# Mutating a minibinder against an HTH tetR-type domain-containing protein

The binder covered a largely nonpolar surface of its target, an HTH tetR-type domain-containing protein, spanning several helices and a proline-rich loop. It was a 63-residue minibinder with three helices.

Target sequence: MTARTPAQSPEPAPTRAERIGDAALDLLVERGMRGLTHRAVDERAGLPQGSTSNHARTRQALLETAVRRQAEREARVLAPHELPPPGASPGDLADALALALHRYLTDHRSLLVSRYELALEATRRPELRGFFDRAGSAFHDPVTAMMRGAGSPAPGRHALSVIAWCEGLMFSCAAGSFHAAVPSRAELRTGFDELLRGMLTGPPRQDLSGDGRRTRRESPDRP

Starting binder sequence: MSRNDRVKERGSEIFKDFLREYLDTDDSPSEVARRMIRKYPELNDPDYRFIFEFYIQLFFPFF

Co-folded model of the target and the binder:
Amino acid sequence: MTARTPAQSPEPAPTRAERIGDAALDLLVERGMRGLTHRAVDERAGLPQGSTSNHARTRQALLETAVRRQAEREARVLAPHELPPPGASPGDLADALALALHRYLTDHRSLLVSRYELALEATRRPELRGFFDRAGSAFHDPVTAMMRGAGSPAPGRHALSVIAWCEGLMFSCAAGSFHAAVPSRAELRTGFDELLRGMLTGPPRQDLSGDGRRTRRESPDRP
Amino acid sequence: MSRNDRVKERGSEIFKDFLREYLDTDDSPSEVARRMIRKYPELNDPDYRFIFEFYIQLFFPFF
Repeated sequence: MTARTPAQSPEPAPTRAERIGDAALDLLVERGMRGLTHRAVDERAGLPQGSTSNHARTRQALLETAVRRQAEREARVLAPHELPPPGASPGDLADALALALHRYLTDHRSLLVSRYELALEATRRPELRGFFDRAGSAFHDPVTAMMRGAGSPAPGRHALSVIAWCEGLMFSCAAGSFHAAVPSRAELRTGFDELLRGMLTGPPRQDLSGDGRRTRRESPDRP
Repeated sequence: MSRNDRVKERGSEIFKDFLREYLDTDDSPSEVARRMIRKYPELNDPDYRFIFEFYIQLFFPFF
């Protein structure tokens, strides 16, 4: 069964809340947290003076408006058909993550900048932090589960490594040392392959001490 | 539409409802997610659960 509805109409005009939210995010990207004010939002959004104060009376409310819009826009970075399939292999995960990272770094770089501005501000505002708290242990971590299904000897640690690699690349390319050099999707995919191969292949590495006569101090003395 | 495509689409819809409710209330992400699991029997199916949790992992760990 297809076509439950006719062809969709053009995208609707943004609501006032969406215009305010988008203007707030633009200001965070362009001017940082200090540039985010009710007046600046009105000017950026092309709204009459006082419009943003009517929508969000306090600075906390304005920040919450920005966080809400941030979340809404990030949720659209991948289309549903671009998600890994159920029962995804490590290769399927690598495909989806490489696409997501590349799309953030090319089409949505500004969302990374606004994310970091809001996240850093939340470290100083307990009432804002609640919007950023990760879901608790009630969720099965799908990356950990995938590593376990692939035979990882350390599924939790390997999942952390994958997540850290993604986060580090996003920050380095958006704001850090590599901000002028965005990896291609293929380069990101290759990097994931190299990372996964290092975690999932073979038995533990043999001790390869230099002369073989004894375990030297540079050989592991740890367990 | 394949089963995988249907699961992805439905899982995405459930995640959007999670996001809306999370942003509309003062509840923690964990509390909202548990409410979604109760609200949507599809999330008892591991395939739907995987898609829902993947969205949460992708979106929230980067904050």

All structures and binding effects here were computed, and experiments might show something different.

## The proline-rich loop and its surroundings

The first design, with binder mutations K8H and F63L, was predicted to be a far weaker binder than the start. Binder Lys8 had hydrogen-bonded to the backbone of target His81 and Leu83, while binder Phe63 had rested against target Arg115 and Phe132. The variant could not be placed reliably, and neither mutation could be blamed alone.

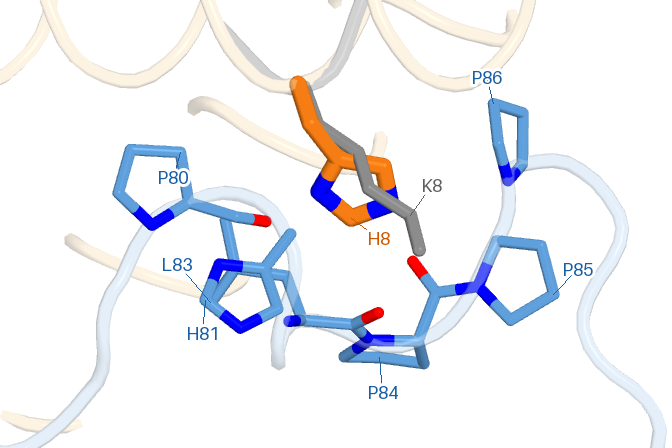
K8H laid onto the earlier pose near target His81 and Leu83, with the old side chain gray, the new one orange and target residues blue. In every panel, a dashed line is a polar contact in that particular model; the description keeps to bonds found in a majority of the models.

With Y55M, the modelled complex was tighter than with the starting binder. Methionine lay against target Leu83 just as tyrosine had, so the contacts did not explain the gain, though a flexible chain may have fitted more easily. Y55M was carried forward.

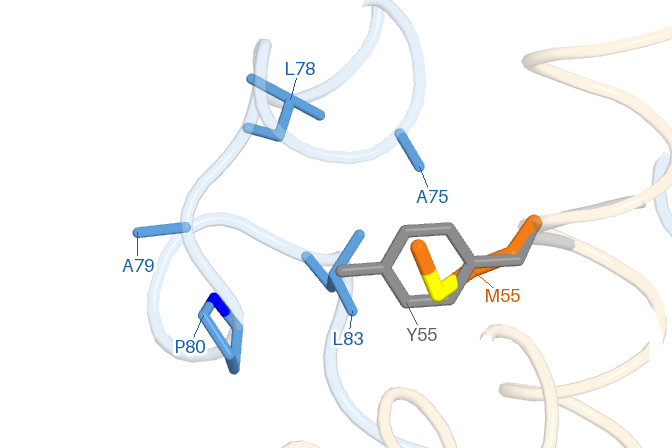
Y55M beside target Leu78, Pro80 and Leu83.

Combining K8L, F54M and P61E was predicted to be a large setback, and no dependable pose emerged. Binder Lys8 had hydrogen-bonded to the target loop, binder Phe54 had touched target Leu83, Pro84, Leu93 and Leu97, and binder Pro61 had met target Arg115. Disturbing any of these could have contributed.

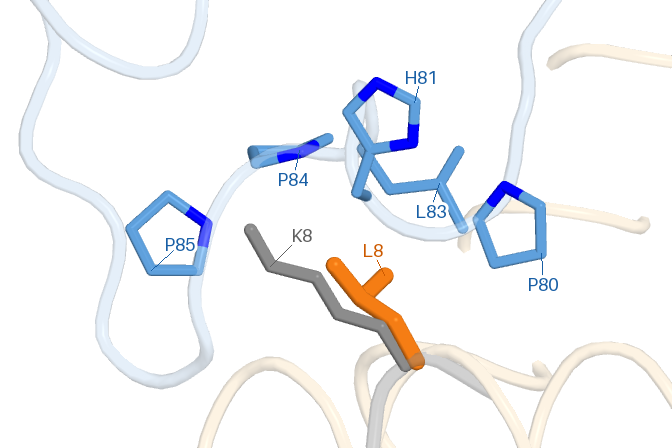
K8L laid onto the earlier pose near target Pro80, His81 and Leu83.

## The nonpolar helical surface

Predicted binding after K16F and P61L was greatly improved. Binder Lys16 had made no lasting contact, whereas Phe16 lay against target Ala75 and Arg76. Binder residue 61 exchanged target Arg115 for Ile163, a natural partner for leucine. Added nonpolar packing plausibly helped, but the whole pose also shifted, and the credit could not be divided. Both mutations were kept.

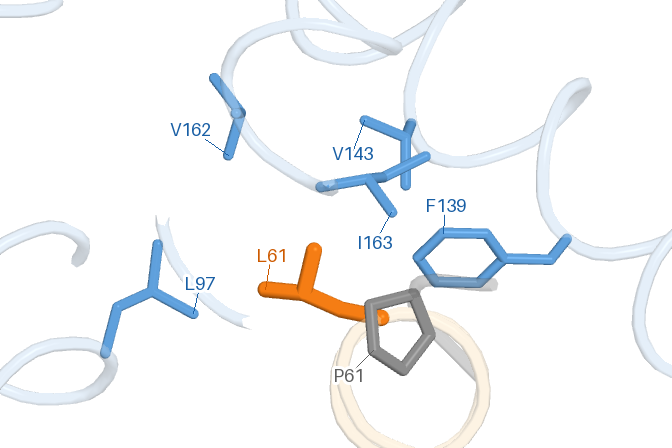
P61L near target Val143 and Ile163, with the old binder laid onto the new pose.

The V7W, Q57W and L61Y variant was expected to bind far less avidly than the best design so far. Binder Trp7 met target Pro86, and binder Trp57 reached target Leu97 and Val143 as well as Pro142. Binder Tyr61 hydrogen-bonded to the backbone of target Ile163. Despite these additions, binder Lys8 lost target Pro85 and binder Glu9 lost target Pro80, suggesting that the bulky rings disturbed the fit.

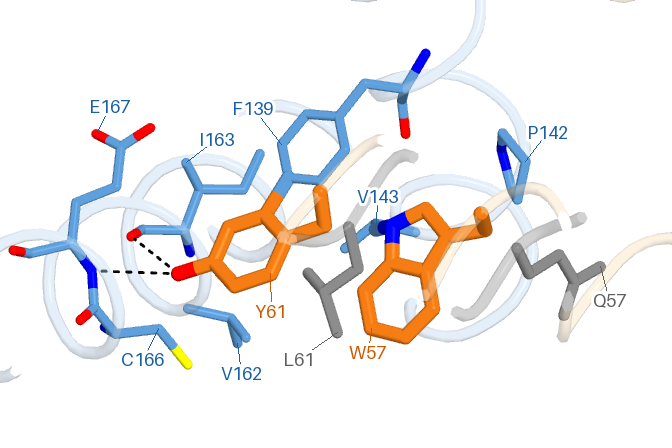
Q57W and L61Y among target Pro142, Val143, Ile163 and Glu167.

Computed binding under F15M, L19I and F59Y was severely impaired. Binder Met15 lost the phenylalanine's contact with target Ala75, and binder residue 19 remained marginal. Binder Tyr59 still lay on target Ala71 and Ala75. Lost packing or a hydroxyl on this nonpolar patch might have been responsible.

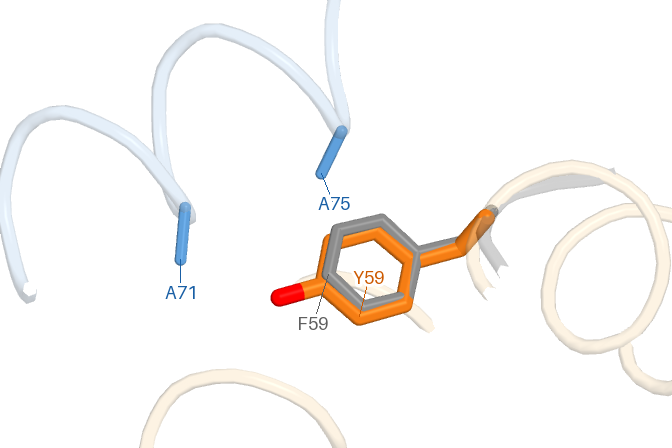
F59Y beside target Ala71 and Ala75.

As a variant of the best design so far, L61M was predicted to be an equally effective binder. Methionine retained target Ile163 and added Leu97 and Val143, but the longer reach brought no evident benefit. Binder Leu61 stayed.

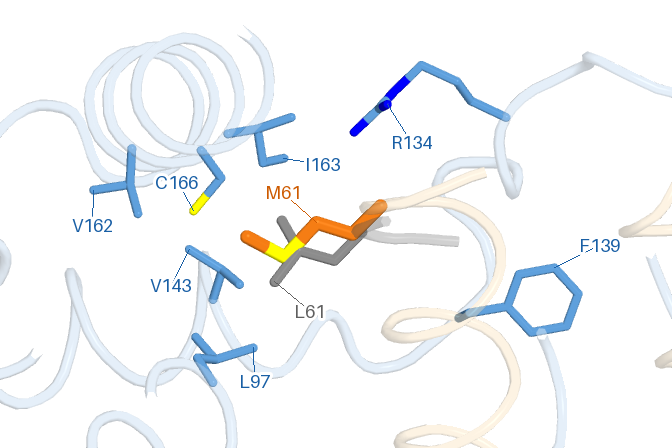
L61M among target Leu97, Val143 and Ile163.

The complex bearing F54R and F59L was modelled as far looser than with the best design so far, and its geometry was uncertain. Binder Phe54 had sat among target Leu83, Pro84 and Leu93, probably a poor place for a charge. Shrinking binder Phe59, which had covered target Ala71 and Ala75, may also have hurt.

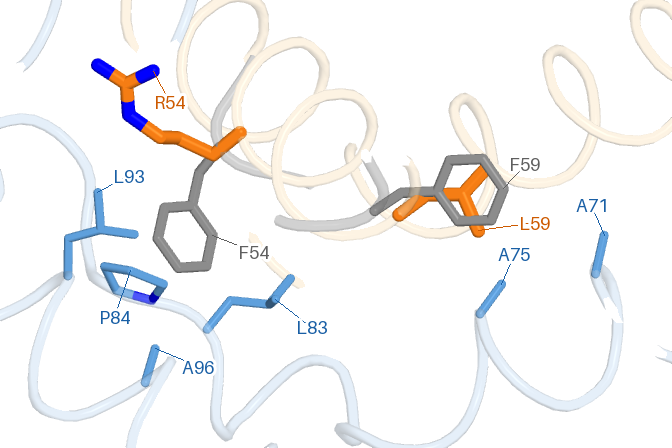
F54R and F59L with target Ala71, Ala75, Leu83 and Leu93.

## Backbone groups and charged edges

Together, G11A, Y22F and M55R were a predicted improvement. Binder Arg55 kept methionine's contact with target Leu83 and added hydrogen bonds to the backbone of target Ala75 and Leu78. Binder Phe22 settled onto target Phe131, Arg134 and Ala135, which tyrosine had only grazed. The backbones of binder Phe22, Thr25 and Asp27 also hydrogen-bonded to target Arg134. Binder Ala11, like glycine, made no persistent contact but may have steadied its helix. All three mutations were carried forward, their separate effects unresolved.

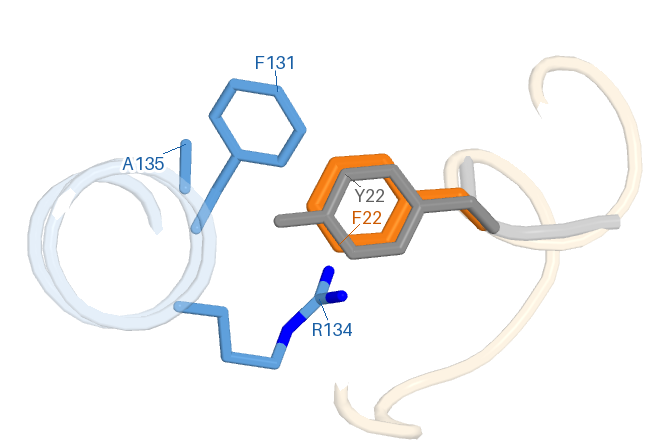
Y22F beside target Phe131, Arg134 and Ala135.

Binding after L23Y and F63R was tentatively predicted to be reduced. Binder Tyr23 kept leucine's contacts. Binder Arg63 formed a salt bridge with target Glu74, but sat near the like charge of target Arg115 and gave up the ring's broad packing, including target Ala71, Phe131 and Ala135. Those costs may have outweighed the bridge.

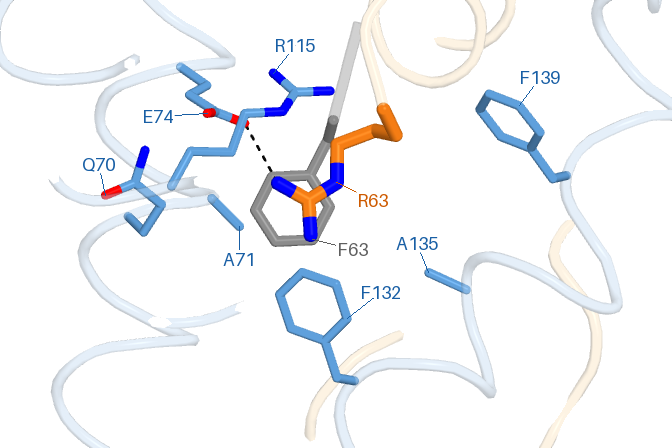
F63R near target Ala71, Glu74 and Arg115.

The D27E and Q57L variant was expected to bind about as well as the best design so far. Binder residue 27 lost its backbone hydrogen bond to target Arg134. Binder Leu57 kept target Met146 and traded Pro142 for Val143, one nonpolar neighbour for another. Neither mutation was kept.

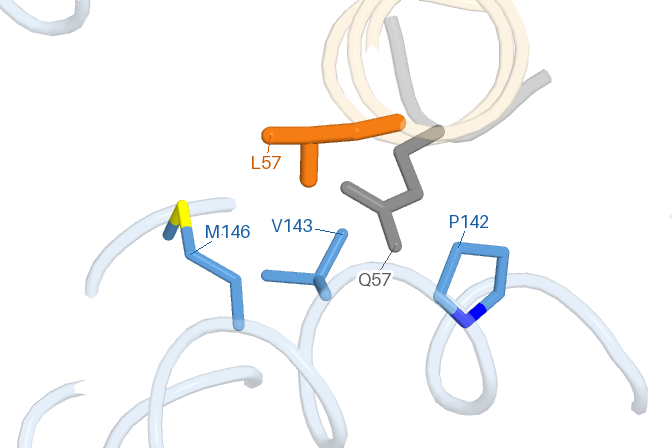
Q57L beside target Pro142, Val143 and Met146.

Modelled binding under D26E and R55D was impaired. Binder Glu26 gained a salt bridge with target Arg134, but binder Asp55, although still against target Leu83, lost the hydrogen bonds to target Ala75 and Leu78. Aspartate cannot donate to backbone carbonyls as arginine can, which offered a plausible explanation.

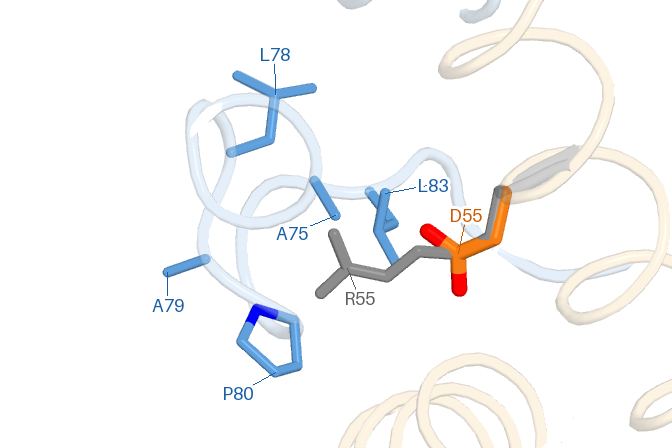
R55D near target Ala75, Leu78 and Leu83.

## The two ends of the interface

The design with K8W, L19N and F50I was predicted to be a far weaker binder than the best design so far. Binder Trp8 spread along the target loop, hydrogen-bonding to the backbone of Pro84 instead of Leu83. Binder Phe50 had covered target Pro86, Gly87, Ala88 and Leu93, whereas isoleucine only brushed Ala88 and Leu93. Binder residue 19 stayed peripheral, so the altered hold on the loop seemed the likelier cause.

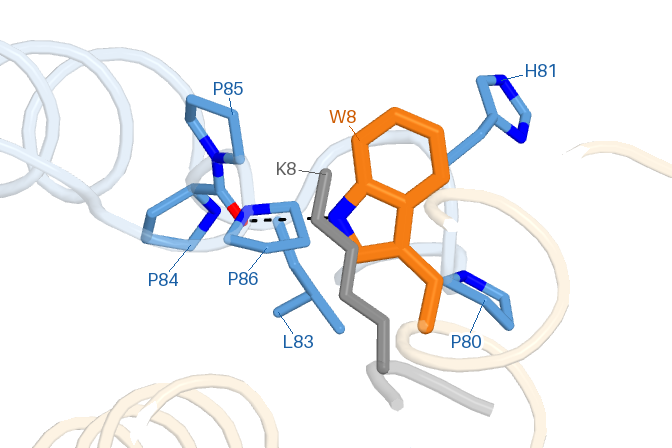
K8W along target Pro80, His81, Pro84 and Pro86.

With L23F and F63E, the computed complex was far looser than with the best design so far. Binder Phe23 preserved the contacts with target Arg68, Ala71 and Phe131. Binder Glu63 lost the aromatic packing and approached target Glu74, probably adding charge repulsion.

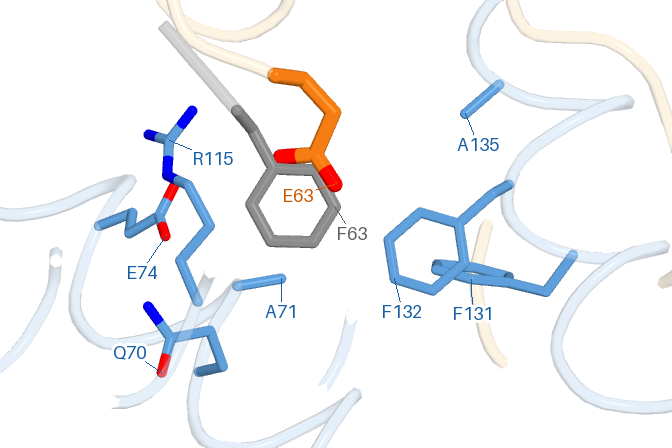
F63E near target Glu74, Arg115 and Phe131.

D27E alone was predicted to be a wash and was not kept. This time the hydrogen bond to target Arg134 survived, consistent with its coming from the binder's backbone. The result suggested that the earlier Q57L had also been roughly neutral.

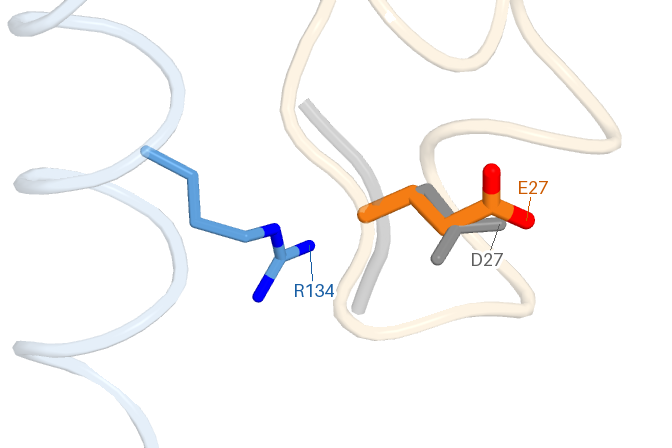
D27E beside target Arg134.

Predicted binding after P29F, F50I and L61I was reduced. Binder Phe29 touched target Ala138, as proline had. Binder Ile50 retained only target Pro86, and binder Ile61 kept target Val143 but lost Ile163. Isoleucine may have lacked the reach needed at either site.

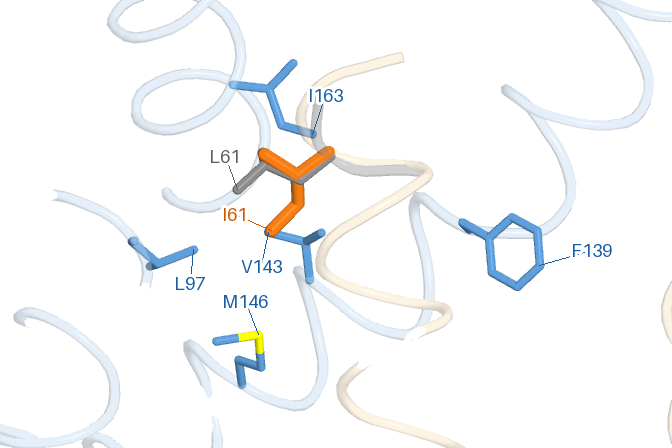
L61I among target Phe139, Val143 and Ile163.

## The whole interface

The best design overall carried G11A, K16F, Y22F, Y55R (by way of methionine) and P61L. It was predicted to bind far better than the start, with a confidently modelled interface.

Final binder sequence: MSRNDRVKERASEIFFDFLREFLDTDDSPSEVARRMIRKYPELNDPDYRFIFEFRIQLFFLFF

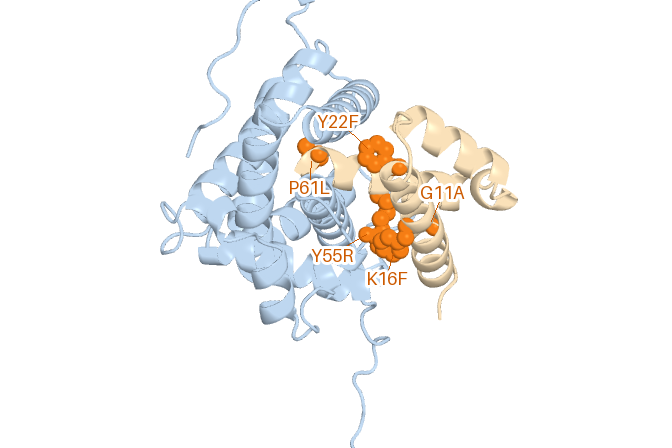
The final complex, with the target pale blue, the binder pale orange and side chains that differ from the start as orange spheres.

The predictions favored broad nonpolar packing supported by backbone hydrogen bonds, although most preferences were inferred from combined mutations. At the target's proline-rich loop, they favored binder Phe50 and Phe54 for packing, with Lys8 and Arg55 as long donors to the target backbone. Across the target helices, they favored phenylalanine at binder positions 15, 16, 22, 59 and 63, and leucine or methionine at 61 to reach target Ile163. Binder Leu58, Phe60 and Phe62 also carried the interface but were never varied, while positions 27 and 57 tolerated glutamate and leucine, respectively.

The changes to avoid were those found in designs predicted to bind less well: replacement of binder Lys8, a charge at 54 or 63, aspartate at 55, isoleucine at 50, and large rings introduced together at 7, 57 and 61.